User: The target is a DUF4124 domain-containing protein from Variovorax.

Target sequence: MPLRRNHWSVIVAAGLATSWACTTAAQSTRSQVANEAGIFTCTDARGRTLTADRPIADCADRQQRELGPSGTVRRTVEPSYTSHEQAERDERARQATLKASRVMEERRRDRALLARYPNATSHDRERGQSIAQVDAVIDMTRKRMAELDVERKALDDELEFYRRDVNRAPPALRRKLEDNGSSMQVQTEFLAAREEEKRRVNARFDEERERLRQFWPTTAGAGAPASR

Starting binder: MGDRAFRNLKFMMEFLSPLLEYYNQKRRRLREKMEQGDGDEGGEELEKQYERADRALDELEYLQEQLQKLQEKLKKKKKRKK

All structures and outcomes here are computed predictions, not experimental measurements.

Does the binder's R52L with R55S give tighter, looser or the same binding?

Expert: Much looser, by prediction. On the binder's second helix, R55 lies against target S182, S183 and V186 and forms a salt bridge with D179, while R52 has no stable partner. Serine lacks arginine's reach and charge, and the variant cannot be placed reliably, though this trial doesn't separate the substitutions. The starting binder remains the template.

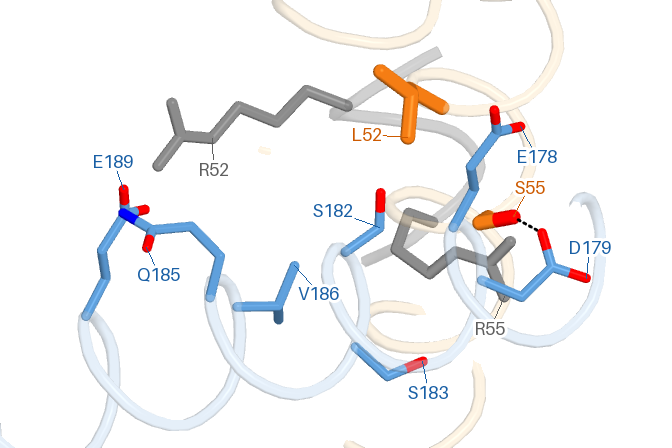
R52L and R55S, old side chains gray and new ones orange, with target residues including D179, V186 and E189 in blue. Each close-up shows one of several predicted models, with close polar atoms joined by dashes; some don't hold up in repeat predictions, and the text doesn't count them.

User: Is binding enhanced by K26A with R52I?

Expert: No, predicted binding is greatly diminished. Neither K26, on the binder's first helix, nor R52 touches the target consistently, so the contacts don't explain why the variant's position becomes uncertain.

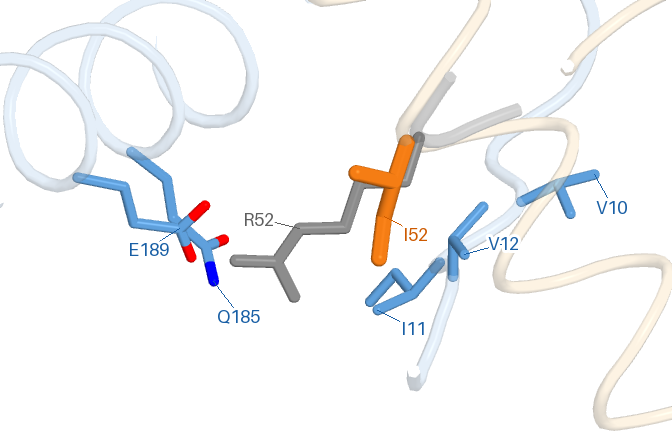
R52I, overlaid on the template's pose, with target V10, I11, V12, Q185 and E189.

User: How do M12I and R52D change binding?

Expert: They severely erode modelled binding. M12, on the binder's first helix, rests on a hydrophobic patch of target A136, V137 and M140. Isoleucine branches near the backbone and may fit poorly there, but no dependable complex emerges, and the charge reversal at 52 could also be responsible.

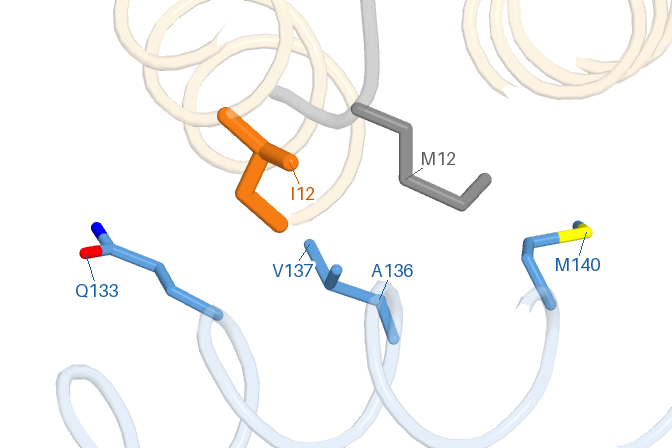
M12I with target Q133, A136, V137 and M140.

User: What happens to affinity with M12A and Q49E?

Expert: Predicted affinity falls steeply. Alanine only grazes target Q133, A136 and V137 and no longer reaches M140. The binder shifts, parting its F11 from target V137 and its R55 from target V186. Lost hydrophobic bulk is a plausible cause, although Q49E, on the second helix and without lasting contact before or after, may contribute.

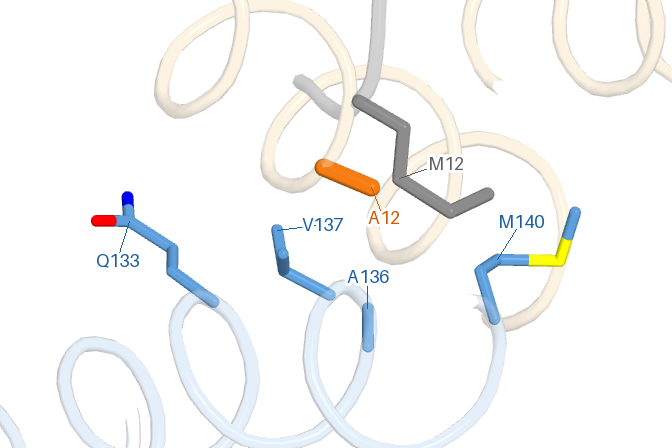
M12A with target Q133, A136, V137 and M140.

User: What is the verdict on Y62K: tighter, looser or the same?

Expert: Far looser in the prediction. Y62, on the binder's second helix, leans on target R144 and hydrogen-bonds to E147. Lysine replaces that ring with a positive charge near R144, which probably repels it, and the binder moves.

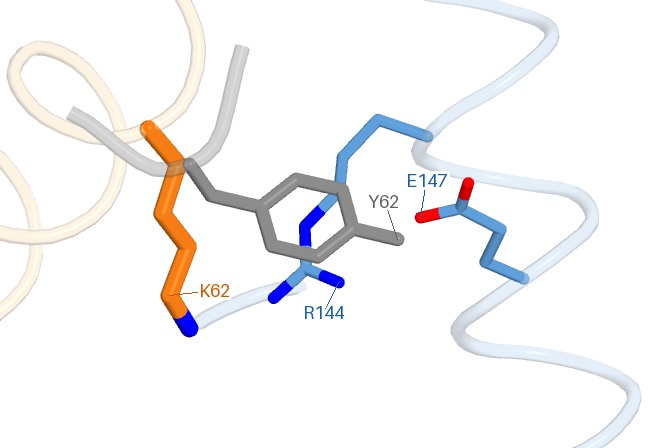
Y62K with target R144 and E147.

User: Does M12F enhance binding?

Expert: No, computed binding is sharply diminished, and no reliable arrangement is found. Flexible methionine can adapt to target A136, V137 and M140, whereas a rigid ring may be too bulky. Hydrophobicity alone seems insufficient here.

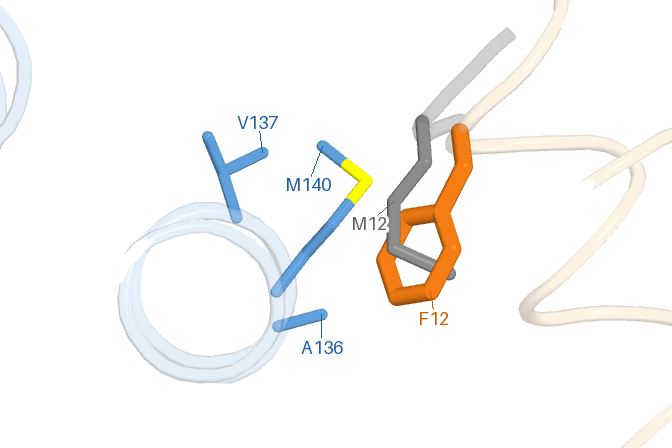
M12F with target A136, V137 and M140.

User: What do R52Y and E59K do to binding?

Expert: They are predicted to erode it badly. E59, on the binder's second helix, makes a salt bridge with target R144 and hydrogen bonds to S183 and Q187. Lysine would likely turn that charge attraction into repulsion, but the variant's placement is uncertain, as is R52Y's share.

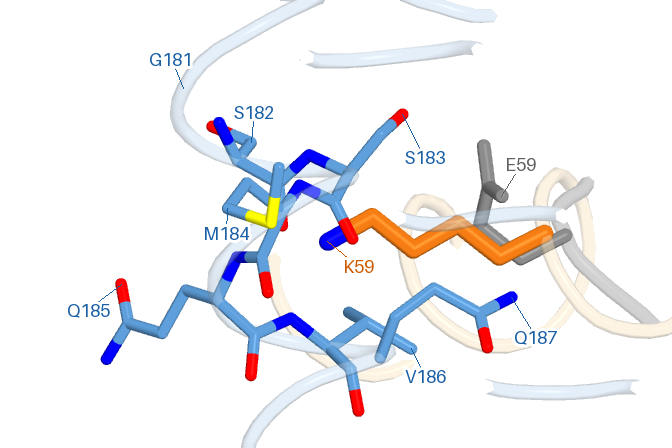
E59K, overlaid on the template's pose, with target S183, V186, Q187 and their neighbours.

User: How does affinity respond to E59D?

Expert: Expected affinity falls a long way, with no convincing bound structure. Aspartate keeps the charge but is one carbon shorter, suggesting that glutamate's reach is needed to engage target R144, S183 and Q187 together.

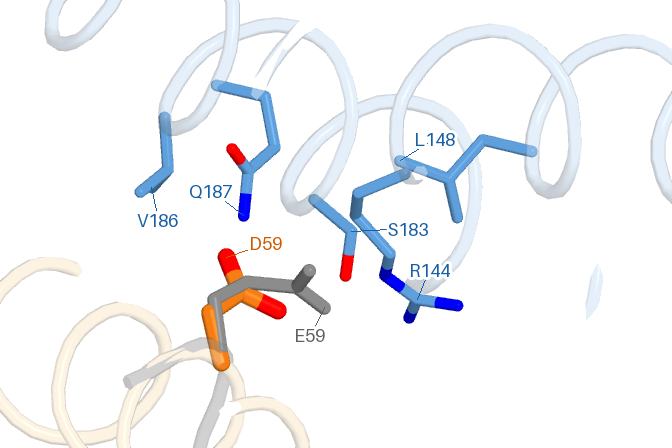
E59D, overlaid on the template's pose, with target R144, L148, S183, V186 and Q187.

User: Is binding tighter, looser or the same with Q49V and A53K?

Expert: Much looser, as modelled. Neither second-helix position holds a target contact before or after. The binder shifts: its M12 leaves target A136, while its Y23, L63 and L70 gain contacts with target E189, F190 and M140, respectively. These changes don't readily explain the loss.

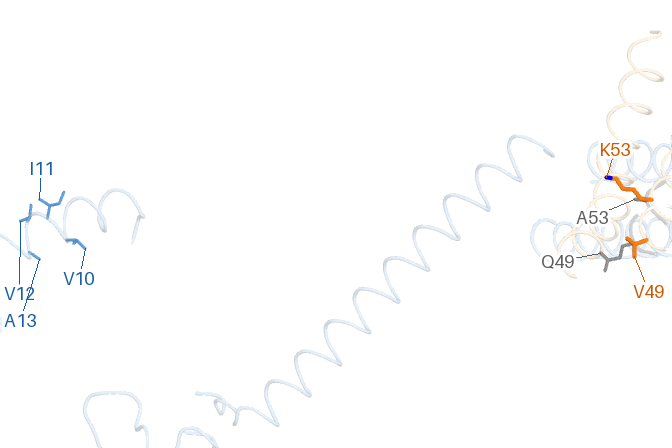
Q49V and A53K with target V10, I11, V12 and A13.

User: Is binding enhanced by R55S alone?

Expert: No, predicted binding is heavily diminished, and the binder has no clear placement. This substitution is damaging even without R52L, presumably because serine can neither form the salt bridge with target D179 nor cover S182, S183 and V186.

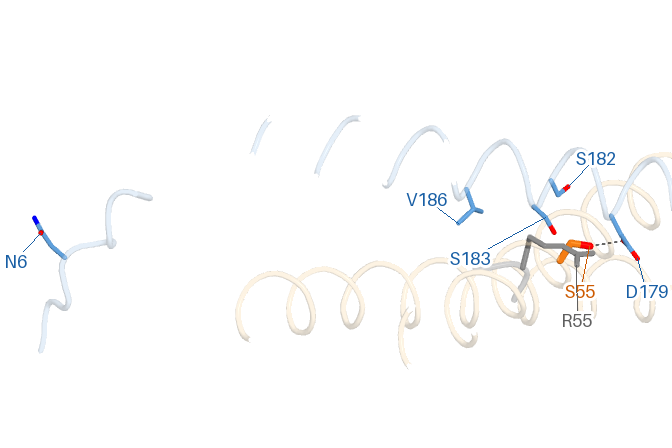
R55S with target D179, S182, S183 and V186.

User: How does A53F with L63Q affect binding?

Expert: It greatly erodes computed binding. L63, on the binder's second helix, nestles against target M140 and R144, while A53 has no regular partner. Polar glutamine may suit that snug site poorly, but the complex is too uncertain to tell, and either substitution could be responsible.

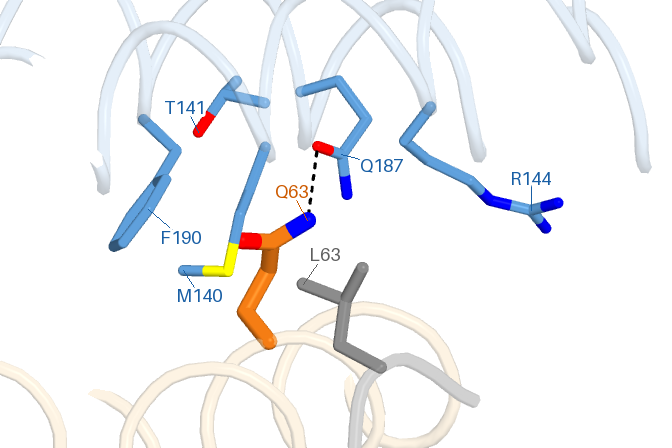
L63Q with target M140, T141, R144, Q187 and F190.

User: What happens to affinity when Y23V is introduced?

Expert: Predicted affinity drops sharply, and no trustworthy pose remains. Y23, on the binder's first helix, only brushes target F190, which hardly explains so large an effect. Valine's weak helix preference or the loss of the ring's bulk might matter.

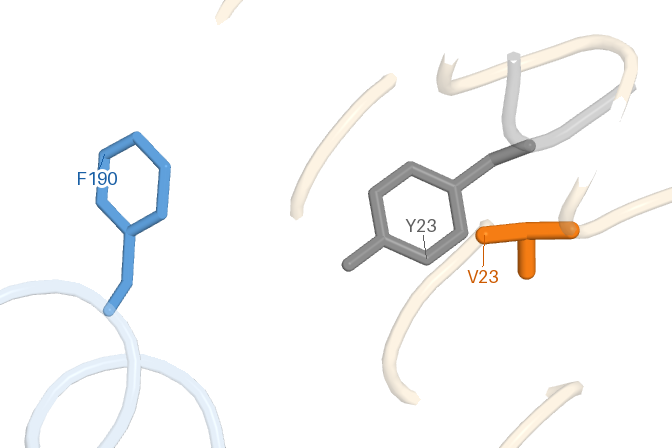
Y23V with target F190.

User: Give a verdict on R52H: tighter, looser or the same?

Expert: Tighter, by prediction. Where arginine has no stable partner, histidine hydrogen-bonds to target E189, and the binder repositions. Its compact ring may hold a donor at a suitable distance. Leucine, isoleucine, aspartate and tyrosine appear here only alongside other substitutions, so their own effects are unknown. The R52H variant becomes the template.

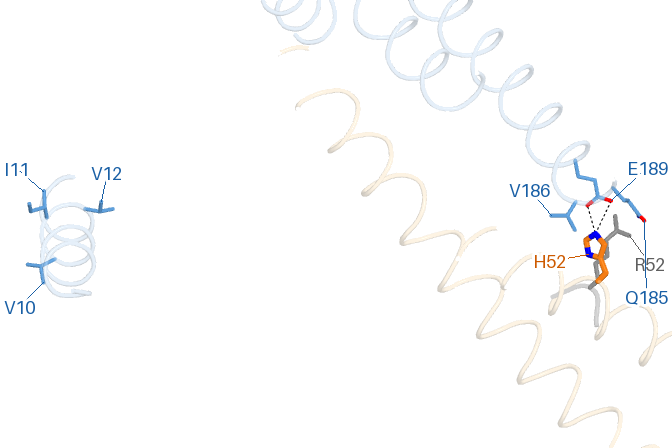
R52H with target residues including Q185, V186 and E189.

User: Does L63Y enhance this template's binding?

Expert: No, modelled binding is essentially unaltered. Tyrosine keeps leucine's contacts with target M140 and R144, reaches F190 and hydrogen-bonds to Q187. Meanwhile, binder N8 loses target A136 and binder M12 loses target M140, perhaps cancelling the gain. The template keeps L63.

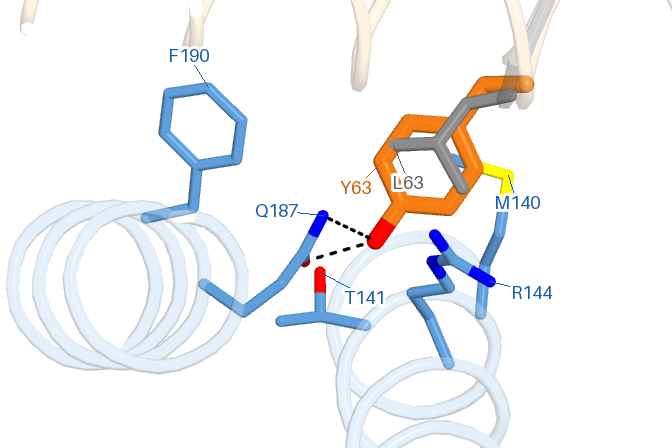
L63Y with target M140, T141, R144, Q187 and F190.

User: How do M12L and L70E change binding?

Expert: They boost predicted binding. In this template, M12 touches target A136 and M140. Leucine reaches V137 as well, although binder N8 loses its contact with A136. Leucine may match this patch better than methionine, alanine, isoleucine or phenylalanine. Position 70, on the second helix, has no persistent target contact before or after, but neither substitution can be credited alone. Both enter the template.

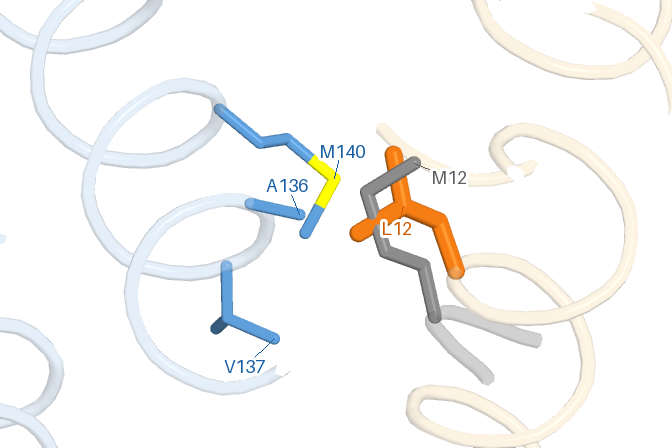
M12L with target A136, V137 and M140.

User: Which design is best overall?

Expert: The one carrying M12L, R52H and L70E, which is predicted to bind far better than the start, with a confidently modelled interface.

Its sequence: MGDRAFRNLKFLMEFLSPLLEYYNQKRRRLREKMEQGDGDEGGEELEKQYEHADRALDELEYLQEQLQKEQEKLKKKKKRKK

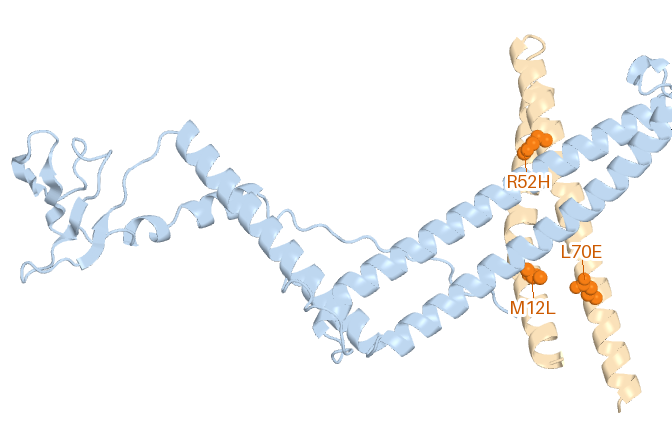
The whole final complex, with the target pale blue, the binder pale orange and the side chains changed by M12L, R52H and L70E as orange spheres.

User: What does this target want from a binder?

Expert: The predictions favor hydrophobic cover of the target's helices alongside well-placed polar groups. Binder F11, L12 and F15 gather around target V137, and binder L12, L16, L63 and L67 cover target M140. Binder Y23 and L60 meet target F190, and the binder's small A56 sits against target V186.

Among polar positions, they favor histidine at 52 for target E189, arginine at 55 for D179, glutamate at 59 for R144, S183 and Q187, and tyrosine at 62 for R144 and E147.

They disfavor shortening binder R55 to serine or E59 to aspartate, placing lysine beside target R144, and putting phenylalanine at binder position 12 or valine at 23. At 63, tyrosine offers no predicted advantage over leucine.